A surface crowded with charges of both signs, with only a few hydrocarbon side chains among them, poses an awkward problem: a binder must pay for stripping water from the charged groups, and a side chain that attracts one may repel its neighbor. Here that surface is formed by helices and loops of 7,8-dihydroneopterin aldolase from Saprospiraceae, and the binder is an antibody Fv. Every structure and every outcome below is a computed prediction, not a measurement.

The target's sequence: MAKIKLDGMSFYAHHGYYTHERTRGNNYMVDVTVETNIDGAALDDDLHQTINYEIIYRICSDIMEEPCKLIETVAFRIAHEIKKTFPKLKNIVVVLHKIKPELGGPVQSAQIIYKLK

The starting binder: VH: EVQLQESGPSLVKPSQTLSLTCSVTGDSVTDDSWSWIRKFPGNKLEYMGYIDPTGETTYHPSLKSRISITRDTSKNQYYLQLNSVTTEDTATYYCARSRDDYWGQGTSVTVSS VL: DIVLTQSPATLSVTPGDSVSLSCRASQSATVTVHWYQQKSHESPRLLIKYASILESGIPSRFSGSGSGTDFTLSINSVETEDFGMYFCQQNHKRQATFGGGTKLEIK

The two are predicted to dock like this:
């Protein structure tokens, strides 16, 4: 079993509970970690037997382009779409960062960490 | 299991408004994006538009002046309104959960005098 | 928006033949191209998502490939239940469009 990570995927997106948040948008970052068996792909050097990073990136990008009120909903959707696309994956972890959220004072990021076994 | 079912009239006169309902079970209409798609005679599919979880809509540019998609969260339904129909709007109409394989059975609508 | 052109419009084949259906995008759709099957009097059925990922429950004789502008659906050894319409769909930049379809029919 190996852990595979796509780290630091950056998006400008329009999530938010309030309409003005969705109109203005914000910077987000997504990290995805999955656990998979790579023995067959490594043994045969075969892309079809391993995780396609481009597809995971596309899942994240597509879901980030669809506004939600809660970032929890976004993280949930990313994890579940990855699971539906690659049903044999286990221990999917999605970290969604809202960069510099407007909370009335300086904050570097607000994060939601969603784990799907 | 998610299920979608279209309902509405099968015959509409030109210049009238076509109104269709999609009833959703097994999921909440507020938890995903919900689409309307139509299939014309001759087997062409057109993606008409969708309503996202925030309640905002996106429409096909050719329909933007005539289309409205709305939802009722208490009934777990979403709706299509298409104004000023012509015979070119004759099609089978489907509701579907966006980016997913859950589709309704489709409802045939004929626009004729 | 992205225009999808499917070719050929019709394929007439004998069961057991292997076939490939083409979908060409007017600009890059990356891997965000999906394939649907629609038989007479049925709703569309998702076969392939993200160009190459076989949907659960779809027979392994179906496969997809491609990225960017050129996409292919392949059916290895066509069976009688495979006859019908095939559509590609893209959802890049939240503006979903369908190709014009390929009809797979018995020769």
């Amino acid at each position: 079993m190996a852990k595979i990570k796509l780290d630091g995927m950056s998006f400008y997106a329009h999530h938010g509970y309030y309409t003005h948040e969705r109109t203005r948008g914000n910077n987000y970052m997504v990290d995805v970690t999955v656990e998979t068996n790579i023995d067959g792909a490594a043994l045969d050097d075969d892309l079809h037997q391993t995780i396609n990073y481009e597809i995971i990136y596309r899942i994240c990008s597509d879901i980030m382009e669809e506004p939600c009120k809660l970032i929890e909903t976004v993280a949930f959707r990313i994890a579940h779409e990855i699971k539906k696309t690659f049903p044999k994956l286990k221990n999917i972890v999605v970290v969604l960062h809202k960069i510099k959220p407007e909370l009335g004072g300086p904050v570097q990021s607000a994060q939601i960490i969603y784990k799907l076994k | 299991e998610v299920q979608l079912q279209e309902s509405g009239p099968s015959l509409v006169k030109p210049s009238q408004t076509l109104s269709l309902t999609c009833s959703v079970t097994g999921d909440s209409v507020t938890d995903d994006s919900w689409s309307w798609i139509r299939k014309f005679p001759g087997n062409k599919l057109e993606y008409m538009g969708y309503i996202d979880p925030t309640g905002e809509t996106t429409y096909h540019p050719s329909l933007k002046s005539r289309i409205s998609i709305t939802r009722d969260t208490s009934k777990n339904q979403y709706y299509l309104q298409l104004n000023s129909v012509t015979t070119e709007d004759t099609a089978t109409y489907y509701c579907a959960r966006s980016r997913d394989d859950y589709w309704g059975q489709g409802t045939s609508v004929t626009v004729s005098s | 928006d992205i225009v999808l052109t499917q070719s050929p419009a019709t394929l007439s084949v004998t069961p057991g033949d292997s076939v490939s259906l083409s979908c060409r995008a007017s600009q890059s759709a990356t891997v965000t191209v999906h394939w649907y099957q629609q038989k007479s009097h049925e709703s569309p059925r998702l076969l392939i998502k993200y160009a190459s990922i076989l949907e659960s429950g779809i027979p392994s004789r179906f496969s997809g490939s491609g990225s960017g502008t050129d996409f292919t659906l392949s059916i290895n050894s066509v069976e009688t239940e495979d006859f019908g319409m095939y559509f590609c769909q893209q959802n890049h930049k939240r503006q979903a469009t369908f190709g014009g379809g390929t009809k797979l029919e018995i020769k």

Numbering is sequential along each chain. Binder residues are marked VH or VL, and unmarked ones belong to the target. Each round alters the incumbent, the best design so far, and its substitutions are kept only if it scores higher.

What does VH Asp100→Tyr + VL Lys49→Ile do to the starting design? The predicted effect is strongly negative. VH Asp100 forms a salt bridge with Lys84, and framework residue VL Lys49 lies at the edge of Glu81, Lys84 and Thr85. With both charges gone, no reliable complex emerges, so neither can be blamed individually.

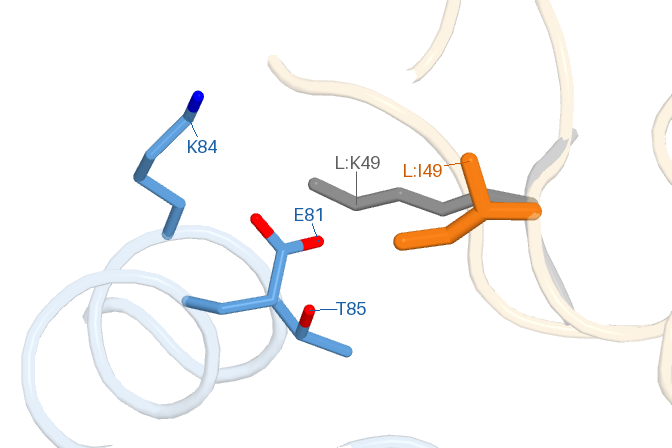
VL Lys49→Ile near Glu81, Lys84 and Thr85, overlaid on the earlier pose, with the old side chain gray, the new one orange and target residues blue. Here and below, any dashes link polar atoms that lie close in one sampled model; only those that persist from model to model count as bonds in the text.

How does VH Ser33→Thr + VH Asp100→Tyr + VL Thr32→Ser fare? It scores above the start and becomes the incumbent. VH Thr33 keeps the hydrogen bond to Glu66 and adds packing, plausibly through its extra methyl, while VL Ser32 settles against Arg58. VH Tyr100 gives up the Lys84 bridge, but VH Glu56 now pairs with Arg22 and VH Arg99 with Glu81. Since this tyrosine is tolerated, suspicion for the first round shifts toward VL Lys49→Ile.

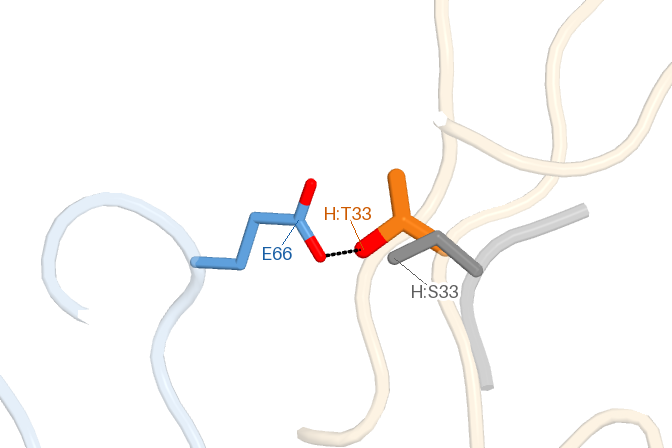
VH Ser33→Thr beside Glu66.

What follows from VL Thr30→Lys + VL Arg94→His? The modelled interface deteriorates sharply. VL Lys30 merely rests against Arg58, a like charge, where threonine made a hydrogen bond, and VL His94 lacks the arginine's contact with Glu65. The binder shifts, breaking VH links to Glu66 and Arg77.

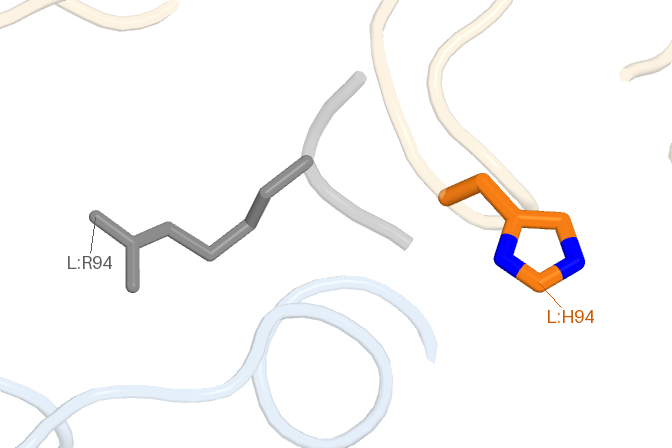
VL Arg94→His, with the old binder overlaid on the new pose.

Is there a difference with VH Pro53→Ala + VH Arg99→Gly + VL Ile53→Val? Yes, the combination is computed to be unfavorable. Each smaller residue gives something up: VH Ala53 the contact with Cys68, VH Gly99 the salt bridge to Glu81, and VL Val53 the contact with Ile55, though it still reaches Thr85 and Phe86.

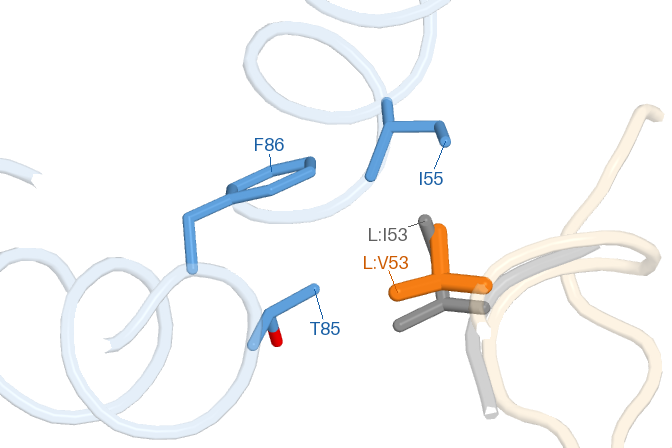
VL Ile53→Val with Ile55, Thr85 and Phe86.

Where does VH Asp32→Lys + VH Arg99→Asn + VL Tyr50→Asn lead? It scores far below the incumbent, with no trustworthy structure to inspect. The original residues supply salt bridges to Arg77 and Glu81 and, in VL Tyr50, a ring that covers Ile55, Arg58 and Ile59 while its hydroxyl bonds to Asp62. Asparagine is probably too small and polar for that double job.

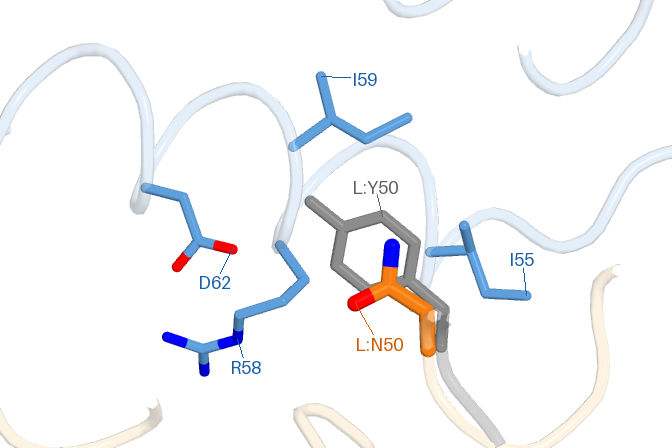
VL Tyr50→Asn near Ile55, Arg58, Ile59 and Asp62, overlaid on the earlier pose.

What about VH Asp32→Arg + VH Asp101→Glu + VL Ser32→Tyr? This set is expected to reduce affinity. VH Arg32 faces Arg77 with a like charge where aspartate made a salt bridge, and VH Glu101 loses the aspartate's pairing with Lys84. VL Tyr32 gains a hydrogen bond to the Glu54 backbone in a shifted pose, apparently too little to compensate.

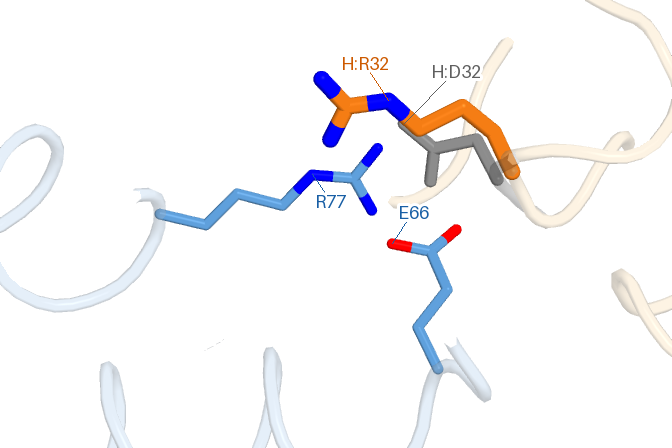
VH Asp32→Arg with Glu66 and Arg77, the old binder overlaid on the new pose.

How does the design respond to VH Thr33→Ser + VH Arg97→Gln + VL Ser32→Thr? The predicted effect is negative. VH Ser33 still holds Glu66, and VH Gln97 removes a positive charge near Lys84, neither an obvious loss. The likelier cost is at Arg58, where VL Thr32 makes only glancing contact and VL Val31 loses its hold.

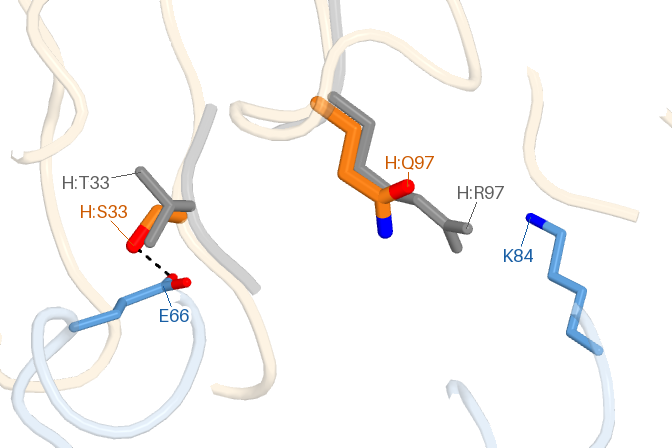
VH Thr33→Ser + VH Arg97→Gln with Glu66 and Lys84.

What comes of VH Thr33→Gln + VH Asp52→Met + VL Tyr50→Asn? It is computed to be highly unfavorable, and the binder cannot be placed with confidence. VH Asp52 only grazes Pro67, but the other two residues bond to Glu66 and Asp62. VL Tyr50→Asn has now appeared in two such collapses, which implicates it without isolating it.

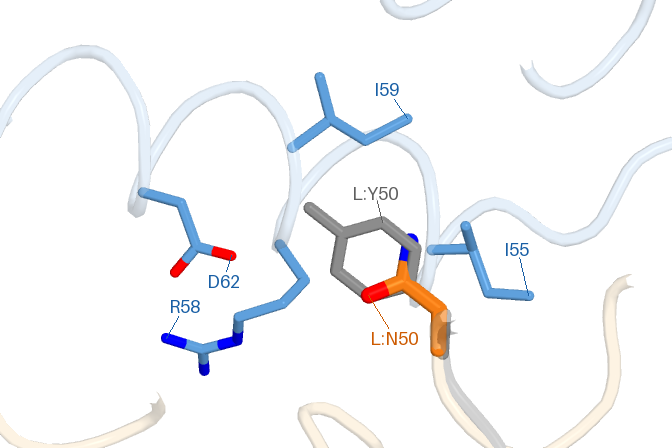
VL Tyr50→Asn overlaid on the earlier pose, alongside Ile55, Arg58, Ile59 and Asp62.

Does VL Ser32→Asp + VL Lys93→Asn change anything? The variant scores about level, so the incumbent stays. VL Asp32 still lies against Arg58 but is also close to Asp62, so attraction and repulsion may cancel. At VL position 93, both residues just skim Glu65.

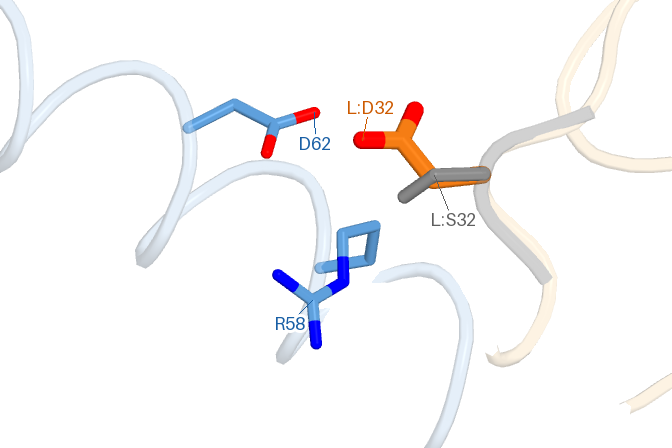
VL Ser32→Asp with Arg58 and Asp62.

What happens with VH Thr54→Asp + VH Tyr102→Trp? The modelled interface deteriorates. VH Thr54 nestles among Arg22, Pro67, Cys68 and Lys69, whereas the aspartate meets Leu70 and Thr73 in a displaced pose that loses the VH Thr33 bond to Glu66. That niche may prefer an uncharged occupant. VH Trp102 makes no lasting contact, where tyrosine only brushed Lys84.

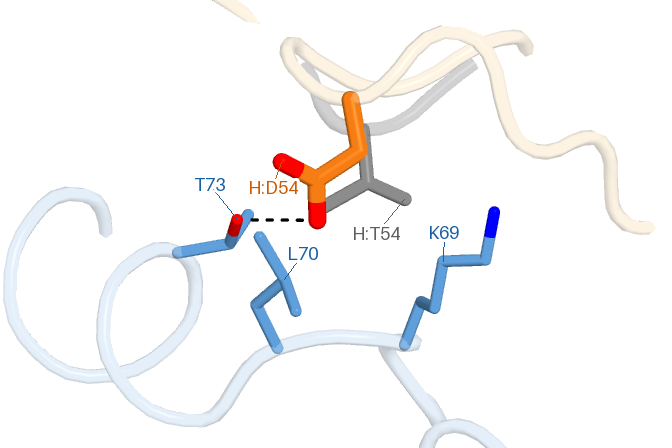
VH Thr54→Asp with Lys69, Leu70 and Thr73, the old binder overlaid on the new pose.

How does VH Thr33→Lys + VL Thr30→Tyr compare? It scores below the incumbent. VH Lys33 does form a salt bridge with Glu66, but the bridges from VH Asp32 to Arg77 and from VL Lys49 to Glu81 disappear. VL Tyr30 touches Arg58 without the threonine's hydrogen bond. One new ion pair seems unable to repay these losses.

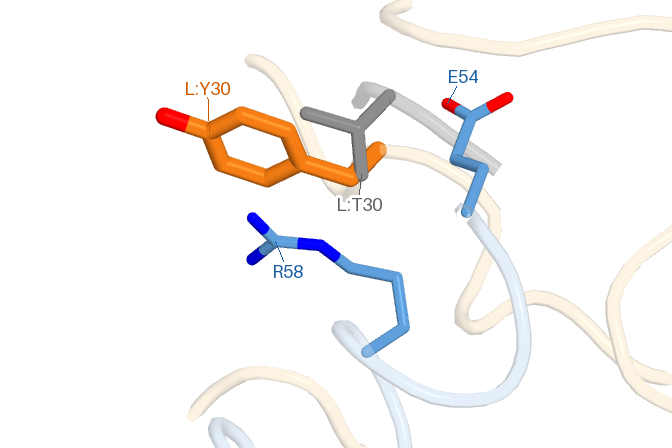
VL Thr30→Tyr with Glu54 and Arg58.

What is the effect of VL Lys49→Ile + VL Tyr50→Gly? It is expected to reduce affinity greatly, and no dependable binding mode is found. In the incumbent, VL Lys49 pairs with Glu81 and hydrogen-bonds to Thr85. Isoleucine can do neither, and glycine has nothing to replace the ring over Ile55 and Ile59.

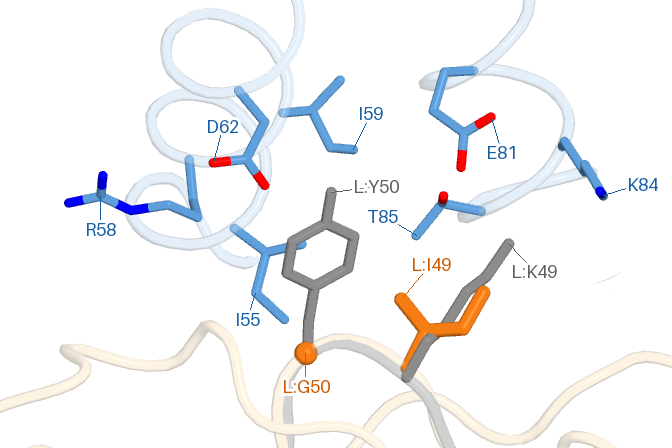
VL Lys49→Ile + VL Tyr50→Gly overlaid on the earlier pose, with Ile55, Arg58, Ile59, Asp62, Glu81, Lys84 and Thr85.

And VH Asp32→His + VH Thr54→Phe? The pair is computed to be favorable, giving a new incumbent. VH Phe54 occupies the niche of Arg22, Pro67, Cys68 and Lys69, presumably filling it better than threonine. VH His32 gives up the Arg77 bridge but also ends a repulsion with Glu66, which VH Pro53 now touches. Bridges to Arg22 and Lys84 vanish too, suggesting that fit can outweigh ion pairs here.

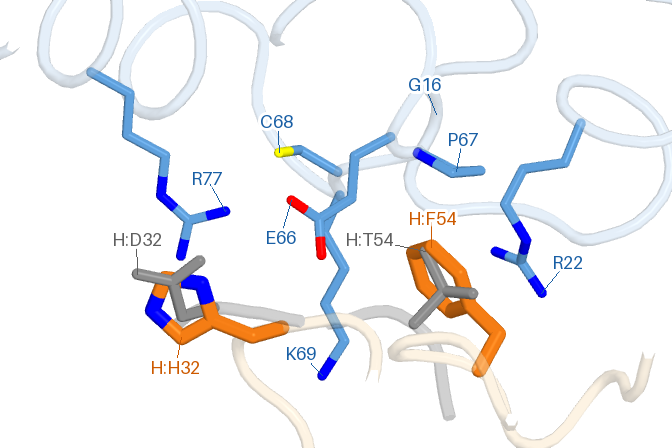
VH Asp32→His + VH Thr54→Phe with Gly16, Arg22, Glu66, Pro67, Cys68, Lys69 and Arg77.

What results from VH Phe54→Val + VL Ile53→Leu? The variant scores far below the incumbent. VH Val54 meets the same neighbors with less surface, VL Leu53 misses Thr85, and VL Lys49 parts from Glu81. These modest changes do not fully explain so large a drop.

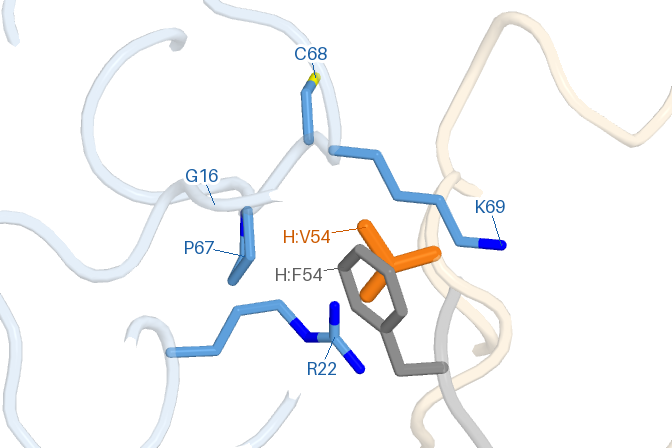
VH Phe54→Val with Gly16, Arg22, Pro67, Cys68 and Lys69.

How much does VH Arg99→Pro + VL Thr30→Pro matter? The predicted effect is neutral, and neither proline is kept. In this incumbent VH Arg99 only leans on Asp62, a contact that proline drops, and either residue at VL position 30 hardly reaches Glu54 or Arg58. There seems to be little to lose.

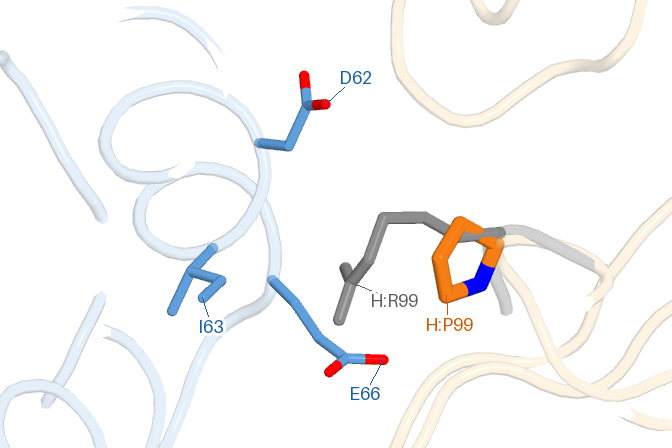
VH Arg99→Pro with Asp62, Ile63 and Glu66.

What does VH Asp52→Gly + VL His92→Leu + VL Lys93→His bring? The modelled interface improves, and this variant takes over as incumbent. VL His93 touches and hydrogen-bonds to Glu65, where lysine had no stable partner. VL Leu92 trades a hydrogen bond to Arg58 for packing, while VL Thr30 and VL Ser32 engage that arginine again and VL Arg94 bonds to the Glu65 backbone. VH Gly52 makes no contact, and the credit cannot be divided.

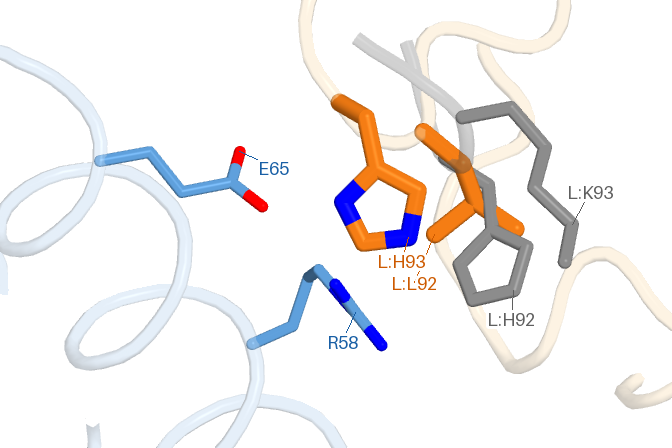
VL His92→Leu + VL Lys93→His with Arg58 and Glu65.

How does VL Tyr50→Arg + VL Ile53→Met + VL Arg94→Lys turn out? The predicted effect is strongly negative. VL Arg50 forms salt bridges with Asp62 and Glu81 but leaves Ile55, while VL Met53 keeps the isoleucine's partners. VL Lys94 loses the backbone bond to Glu65, and VL Leu92 and VL His93 let go of the target as well. Added charge pairing appears a poor exchange for that fit.

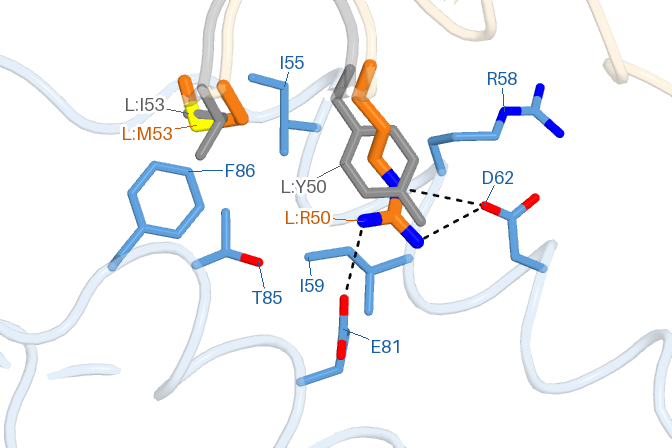
VL Tyr50→Arg + VL Ile53→Met with Ile55, Arg58, Ile59, Asp62, Glu81, Thr85 and Phe86.

What should we expect from VH Glu56→Gly + VL Ala96→Val? It scores below the incumbent. VH Glu56 has only a faint contact with Pro67, and neither residue at VL position 96 engages the target. The effect may be indirect, since VL Ser32 loosens from Arg58 and VL His93 from Glu65.

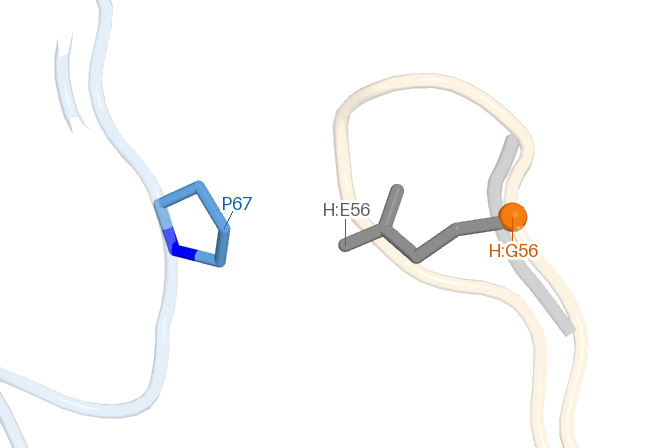
VH Glu56→Gly near Pro67.

The best design overall is therefore the incumbent, which scores far above the start and has a confidently modelled interface. It carries VH Asp32→His + VH Ser33→Thr + VH Asp52→Gly + VH Thr54→Phe + VH Asp100→Tyr + VL Thr32→Ser + VL His92→Leu + VL Lys93→His.

Its sequence: VH: EVQLQESGPSLVKPSQTLSLTCSVTGDSVTDHTWSWIRKFPGNKLEYMGYIGPFGETTYHPSLKSRISITRDTSKNQYYLQLNSVTTEDTATYYCARSRYDYWGQGTSVTVSS VL: DIVLTQSPATLSVTPGDSVSLSCRASQSATVSVHWYQQKSHESPRLLIKYASILESGIPSRFSGSGSGTDFTLSINSVETEDFGMYFCQQNLHRQATFGGGTKLEIK

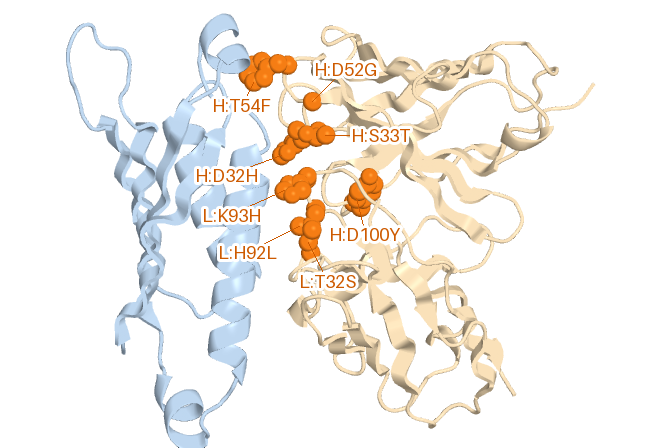
The final complex, with the target pale blue, the binder pale orange and side chains that differ from the start as orange spheres.

With the caution that no substitution is tested alone, the predictions favor close packing supported by hydrogen bonds. The helical face is best served by VL Tyr50, covering Ile55, Arg58 and Ile59 and bonding to Asp62, by VL Ile53 against Ile55, Thr85 and Phe86, and by a positive VL Lys49 opposite Glu81. Arg58 suits a surround of small polar and aliphatic residues: VL Thr30, VL Val31, VL Ser32 and VL Leu92. Glu65 takes hydrogen bonds from VL His93 and VL Arg94. On the loop side, the predictions favor a small hydroxyl residue, VH Thr33, at Glu66 and an aromatic VH Phe54 among Arg22, Pro67, Cys68 and Lys69. They disfavor replacing VL Lys49, VL Tyr50, VL Ile53 or VL Arg94, placing a positive charge opposite Arg58 or Arg77, and gaining salt bridges at the expense of fit.